Side-chain preferences of a minibinder against a Rieske domain protein

The target was a Rieske domain-containing protein from Gemmatimonadota, possibly a single domain of it. Its site spanned strands and loops, with an acidic stretch beside a largely uncharged patch.

Target sequence: MAWVRAASVDEVAEATALDVELNGKRICLARVEGEFYALLDNCSHRDFPLSPGEVDPDECTITCEWHGAVFDLKTGVPQCPPAVRPVPVFVTRVENGSVFVDMPE

Starting minibinder, 77 residues: SEAERQKAETRHIQNLKRLHRVRQRVEMLEASSEDHSEHIAFLRGRMERIKGRIAAAERRYPEFVGIRIAFEALVAQ

The two are predicted to dock like this:
């Protein structure tokens, strides 16, 4: 595991997500209430990017744009069908205005 | 303060949009021949929670009612 710089904090707007490529993996990086959440950018229901999805900052979830699968940003756990498998999550850290993600090597 | 009001206004507009999108998805799922009953039940719960946020914002800032009326007119076009 190693910390990889993903983005500046200012690149990720509150209640949004974007995709970044870290160590050959596409990562969905979301911001809620000043906290950052990193998940594999693949909706586990379908092979589709998660990062275009809608973030609900009050429930701390992201909704896959394709079929409406809903995932908890903190845990990657699906909140309802159609998704049944969690999305892998990664630990984040903010340092000197940059977001770092703890990535497998 | 005015900063707090502006933040609340932005959040209110986002919740109006969010409610509209969830409603559209429920309608799409209800029209499907496949059984989506568990997914629909979750989304209907979400709709009620969003409606609660909208109502609370309008209680705190009664002028936000006008924003909702304008939004509803816009999406009806």
């Amino acid at each position: 595991m190693a910390w990889v710089r993903a983005a500046s904090v200012d690149e990720v707007a509150e209640a949004t997500a974007l995709d970044v490529e870290l160590n050959g993996k596409r990562i969905c990086l979301a911001r809620v209430e000043g906290e950052f959440y990193a998940l594999l950018d693949n909706c586990s229901h379908r092979d589709f990017p998660l990062s275009p999805g809608e973030v609900d900052p009050d429930e701390c979830t992201i909704t896959c744009e394709w079929h409406g699968a809903v995932f908890d940003l903190k845990t990657g756990v699906p909140q309802c069908p159609p998704a049944v498998r969690p999305v892998p999550v990664f630990v984040t850290r903010v340092e000197n205005g940059s977001v770092f993600v703890d990535m497998p090597e | 303060s005015e900063a707090e009001r502006q933040k609340a206004e932005t959040r209110h507009i986002q919740n109006l949009k969010r409610l509209h999108r969830v409603r559209q998805r429920v309608e799409m799922l209800e029209a499907s021949s496949e059984d989506h009953s568990e997914h629909i039940a979750f989304l209907r719960g979400r709709m009620e929670r969003i409606k609660g946020r909208i109502a609370a914002a309008e209680r705190r800032y009664p002028e936000f009612v006008g924003i909702r009326i304008a939004f509803e007119a816009l999406v009806a076009q």

All structures and outcomes here were computed, and none was measured experimentally.

On the binder's first helix, Arg11 formed salt bridges with target Glu33 and Asp58, Arg18 and Arg21 paired with target Glu54, and Arg25 lay against target Gly68. On the second, Glu38, His39 and Phe42 covered the uncharged patch around target Val70 and Pro81, while Arg46, Arg49 and Arg53 converged on target Glu59. Each mutant was made from, and compared with, the best design so far, called the incumbent.

E38A was predicted to enhance affinity and became the incumbent. Binder residue 38 rested against target Pro81 both before and after, and binder His39 lost a hydrogen bond to that proline's backbone. The contacts did not explain the gain, though removing a charge beside a nonpolar ring may have helped.

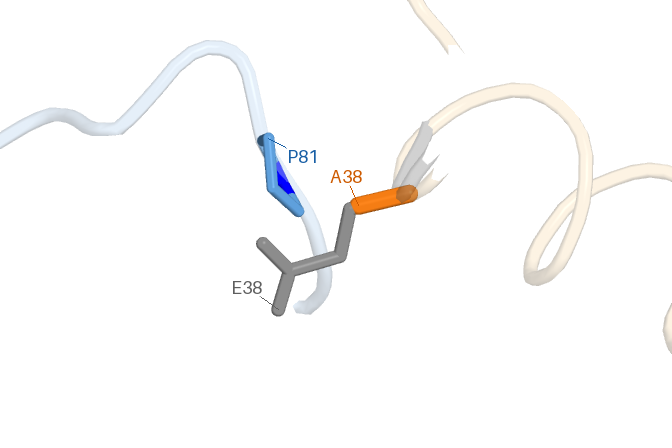
E38A beside target Pro81, with the old side chain gray, the new one orange and target residues blue. These views use one predicted model apiece and draw its polar contacts as dashes; the text goes by what most predictions agree on, which may be fewer bonds.

With R53D in place, the binder was expected to bind far worse. Binder Arg53 had formed salt bridges with target Asp56, Asp58 and Glu59, and the mutant could not be placed reliably. Aspartate presumably turned that attraction into repulsion.

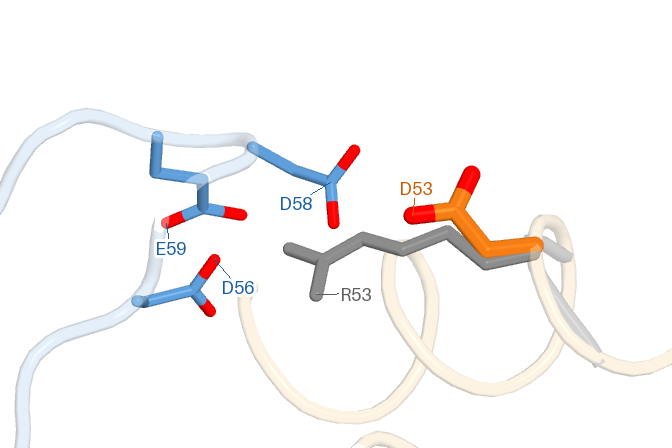
R53D laid onto the earlier pose, with target Asp56, Asp58 and Glu59.

The R21K/R25D mutant performed worse than the incumbent in the predictions. The binder lost Arg21's salt bridge to target Glu54 and Arg25's packing on target Gly68, and neither replacement kept a steady contact. Lysine's shorter reach or aspartate's charge near an acidic surface could have been responsible.

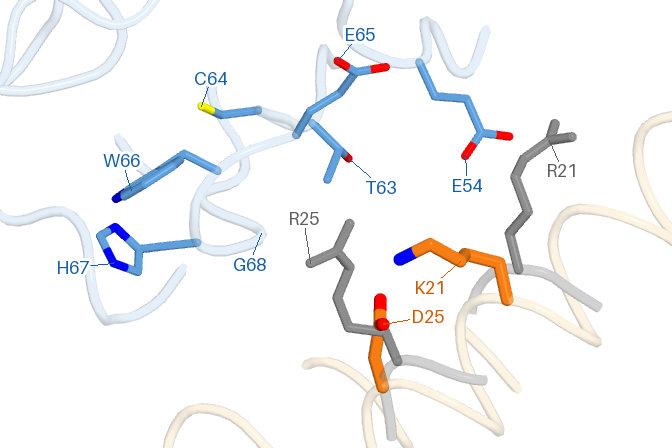
R21K/R25D, with target Glu54 and Thr63 through Gly68.

R18K probably left the binder holding less tightly, as modelled. Binder Arg18 had packed along target Glu54, Asp56 and Pro57, paired with Glu54 and hydrogen-bonded to the Val55 backbone. Lysine made only a salt bridge to Asp56, which suggested that arginine's broad, branched tip mattered beyond its charge.

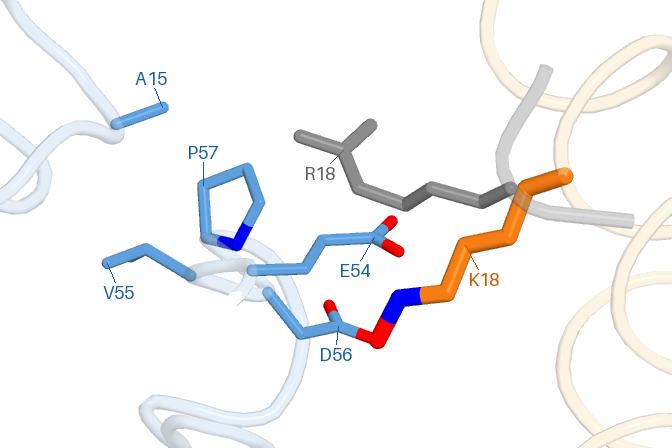
R18K, with target Glu54, Val55, Asp56 and Pro57.

H39Y was predicted to reduce affinity. The binder's tyrosine kept the hydrogen bond to the target's Gly68 backbone and the contact with Pro82, but packed against Cys80 in place of Gly68 and Pro81. Binder Arg46 also lost its hydrogen bonds to target Thr61 and Thr63. The larger ring may have shifted the fit in a way that new salt bridges to target Asp56 could not offset.

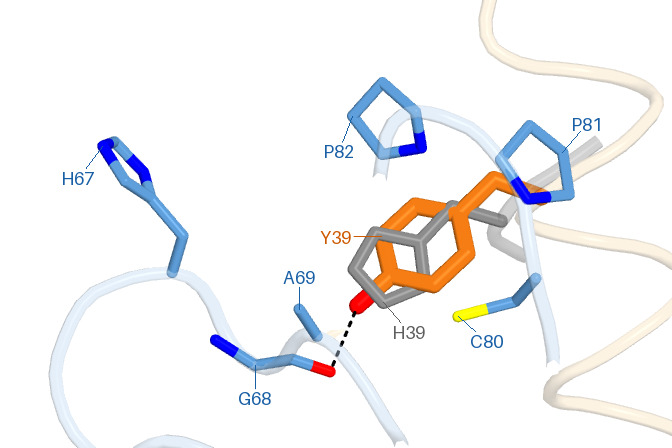
H39Y, with target Gly68, Cys80, Pro81 and Pro82.

With F42L in place, computed binding was far worse. Binder Phe42 had rested on target Val70, Gln79 and Cys80, and no dependable pose emerged with leucine. Hydrophobicity alone seemed insufficient, perhaps because this patch needed a broad, flat ring.

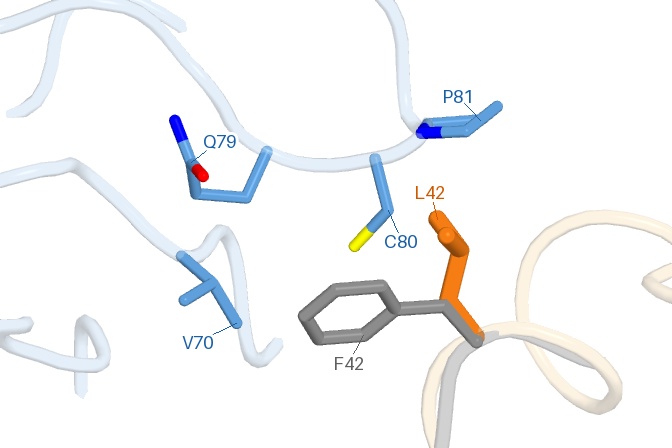
F42L laid onto the earlier pose, with target Val70, Gln79, Cys80 and Pro81.

The R11H/F42M mutant fared far worse than the incumbent in modelling and had no convincing placement. Mostly neutral histidine was unlikely to sustain binder Arg11's salt bridges to target Glu33 and Asp58, while methionine removed the ring over target Val70. Either edit could have caused the drop.

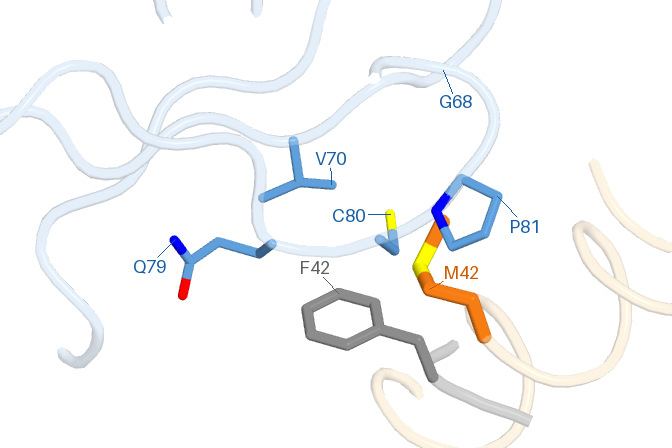
F42M, with target Gly68, Val70, Gln79, Cys80 and Pro81.

A38V left predicted binding about as tight, so the incumbent kept alanine. Valine also leaned on target Pro81, and binder His39 regained its hydrogen bond to that backbone without a clear benefit. Either small nonpolar side chain appeared acceptable.

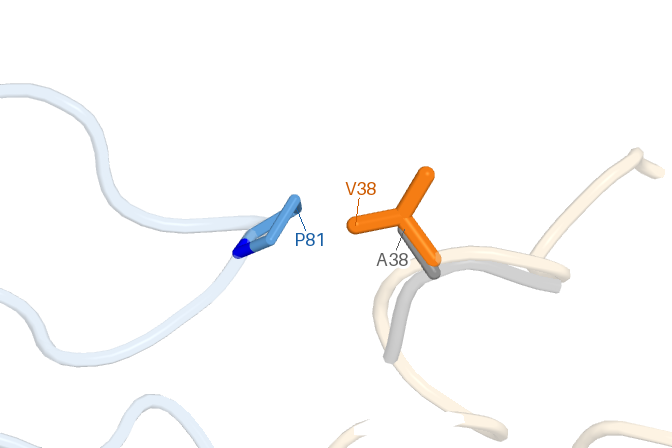
A38V beside target Pro81.

R25A/R46V was predicted to reduce affinity sharply, and the pose became uncertain. Binder Arg25 had touched target Gly68, while binder Arg46 had paired with target Glu59 and hydrogen-bonded to Thr61 and Thr63. The short, uncharged replacements presumably could not stand in for them, though their separate costs were unknown.

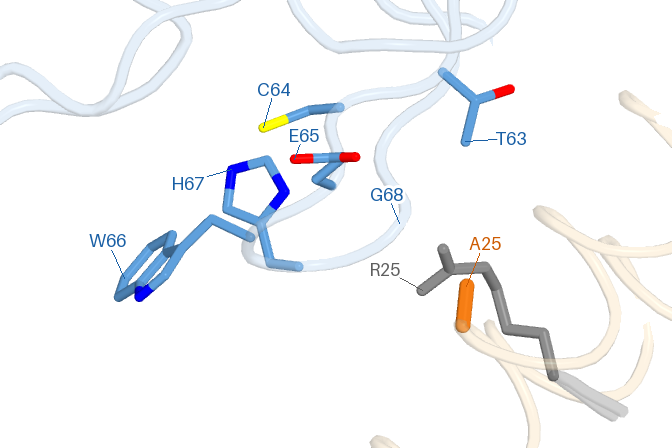
R25A, with target Thr63 through Gly68.

With F42E/R49M in place, the binder was expected to bind far worse, and it found no trustworthy pose. Glutamate put a charge where binder Phe42 had covered target Val70, and methionine could not reproduce binder Arg49's salt bridge to target Glu59. Both parts of the site plausibly suffered.

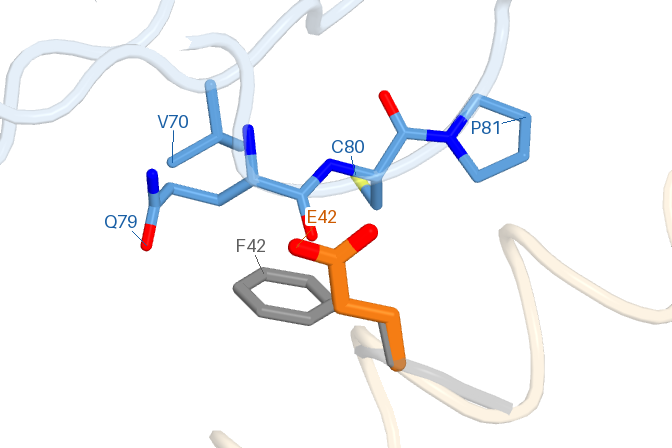
F42E laid onto the earlier pose, with target Val70, Gln79, Cys80 and Pro81.

The R46K mutant performed on par with the incumbent in the predictions and was not kept. The binder's lysine retained the salt bridge to target Glu59 and added one to Asp56, but gave up the hydrogen bonds to Thr61 and Thr63. Those bonds therefore looked replaceable.

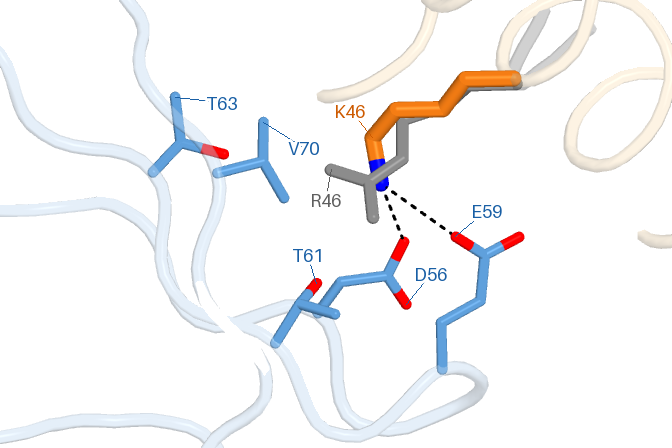
R46K, with target Asp56, Glu59, Thr61 and Thr63.

R11F/F42G left the modelled binder holding far less tightly, with no reliable position on the target. Phenylalanine offered no charge to target Glu33 and Asp58, and glycine had no side chain to lay on target Val70, Gln79 and Cys80. Glycine may also have loosened the helix, but the blame could not be divided.

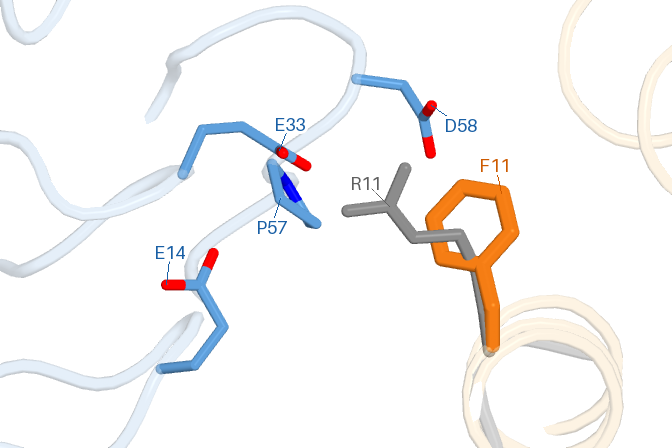
R11F laid onto the earlier pose, with target Glu33, Pro57 and Asp58.

R53S was predicted to reduce affinity greatly. Serine only grazed target Asp58, abandoning arginine's salt bridges across the acidic cluster, and binder Arg18 lost its hydrogen bond to the target's Val55 backbone. Since serine is neutral, losing the long positive side chain seemed damaging even without added repulsion.

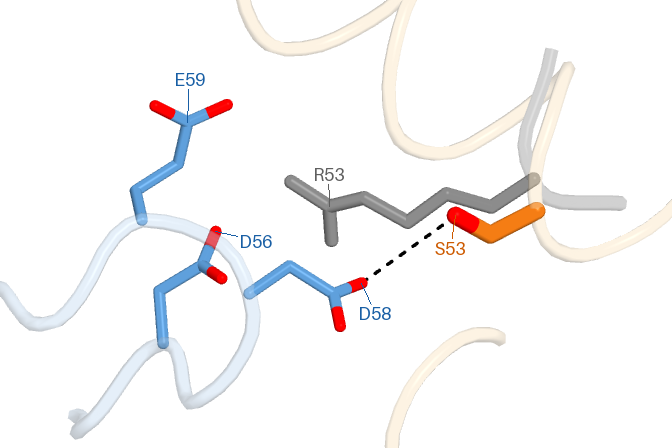
R53S, with target Asp56, Asp58 and Glu59.

With R49Y/R53K in place, computed binding was far worse and no clear pose emerged. Tyrosine removed a charge facing target Glu59, and lysine may have been unable to span target Asp56, Asp58 and Glu59 as arginine had. Whether lysine alone would have been tolerated remained open.

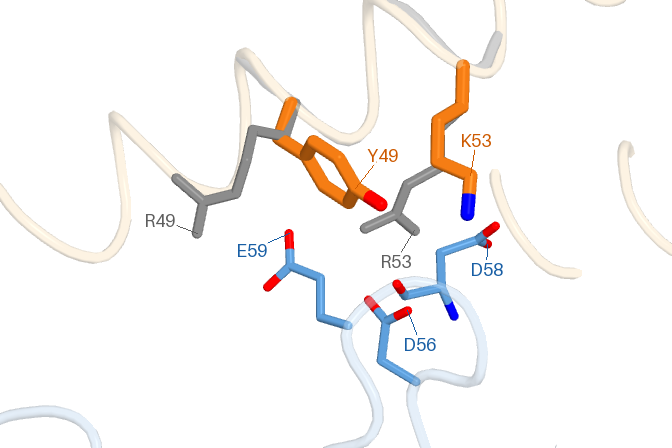
R49Y/R53K laid onto the earlier pose, with target Asp56, Asp58 and Glu59.

The R46Y mutant outperformed the incumbent in the predictions, and the edit was carried forward with E38A. Tyrosine gave up the salt bridge to target Glu59 and the bonds to the target's threonines, instead hydrogen-bonding to Asp56 and packing on Asp56 and Glu59. Binder Arg18 also gained a salt bridge to Asp56, but it had done so with R46K too, so the ring and its hydroxyl were the likelier explanation.

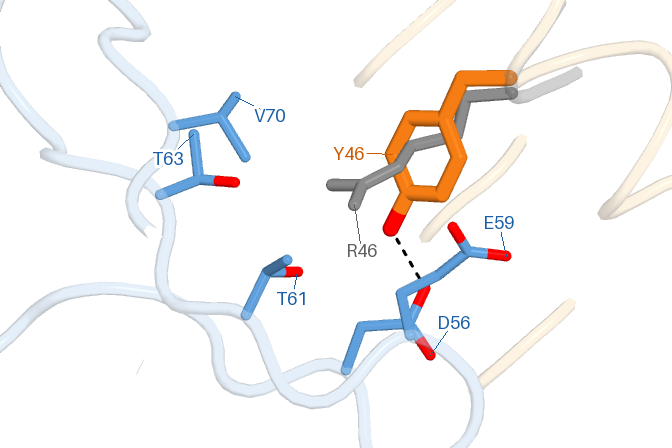
R46Y, with target Asp56, Glu59, Thr61 and Thr63.

H39Q probably left binding about as tight, by the modelling, and histidine stayed. In this incumbent, binder His39 packed on target Gly68, Pro81 and Pro82 and hydrogen-bonded to the Pro81 backbone. Glutamine still touched Pro81 and bonded to the target's His67 backbone instead, apparently an even trade.

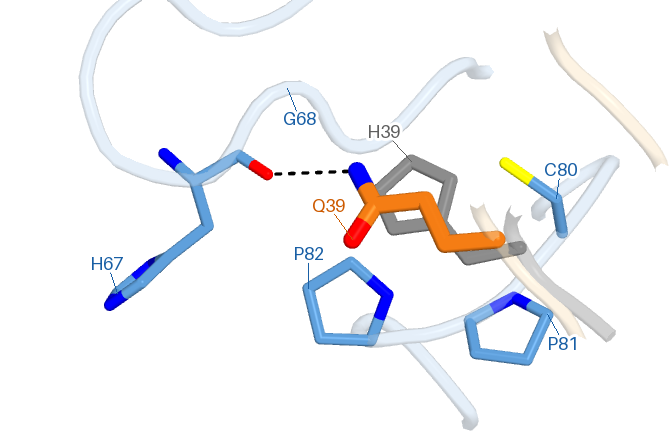
H39Q, with target His67, Gly68, Pro81 and Pro82.

Q14G/F42W was predicted to enhance affinity, and both edits were kept. Binder Trp42 preserved the packing on target Val70, Gln79 and Cys80 and added a hydrogen bond to the Gln79 backbone, something tryptophan's ring NH allows. Binder Arg53 also gained packing on target Glu59. Binder residue 14, on the first helix, had no lasting target contact before or after. The contacts thus pointed toward tryptophan, but neither edit was tested alone.

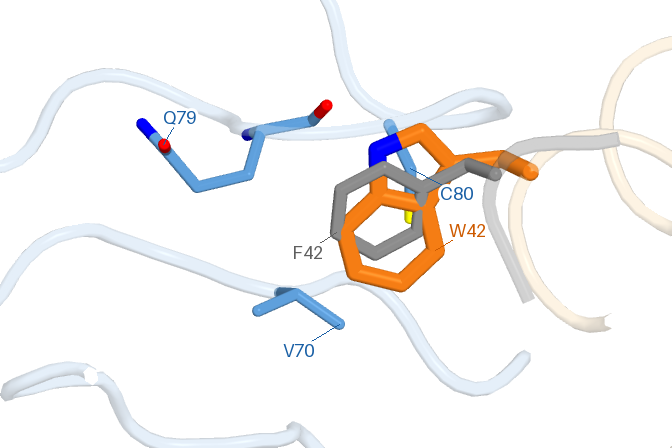
F42W, with target Val70, Gln79 and Cys80.

The best design overall carried Q14G/E38A/F42W/R46Y. It ranked far above the start, with a confidently predicted interface.

Final sequence: SEAERQKAETRHIGNLKRLHRVRQRVEMLEASSEDHSAHIAWLRGYMERIKGRIAAAERRYPEFVGIRIAFEALVAQ

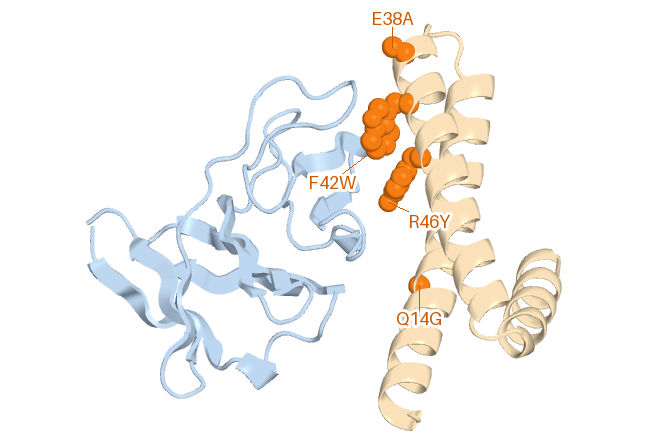
The final complex, with the target pale blue, the binder pale orange and side chains that differ from the start as orange spheres.

For this target, the predictions favored arginines facing the acidic stretch and aromatic side chains along the second helix. The clearest cases for arginine were binder position 53, across target Asp56, Asp58 and Glu59, and binder position 18, where even lysine fell short. Binder Arg11, Arg21, Arg25 and Arg49 also looked worth keeping, although they were only changed in paired edits. On the binder's second helix, position 42 favored a large aromatic ring, with tryptophan in the best design, and position 46 favored tyrosine over either positive residue. Position 38 suited alanine or valine, and position 39 histidine or glutamine. The predictions argued against short or acidic side chains at binder position 53, glutamate at 38, tyrosine at 39 and giving up the ring at 42.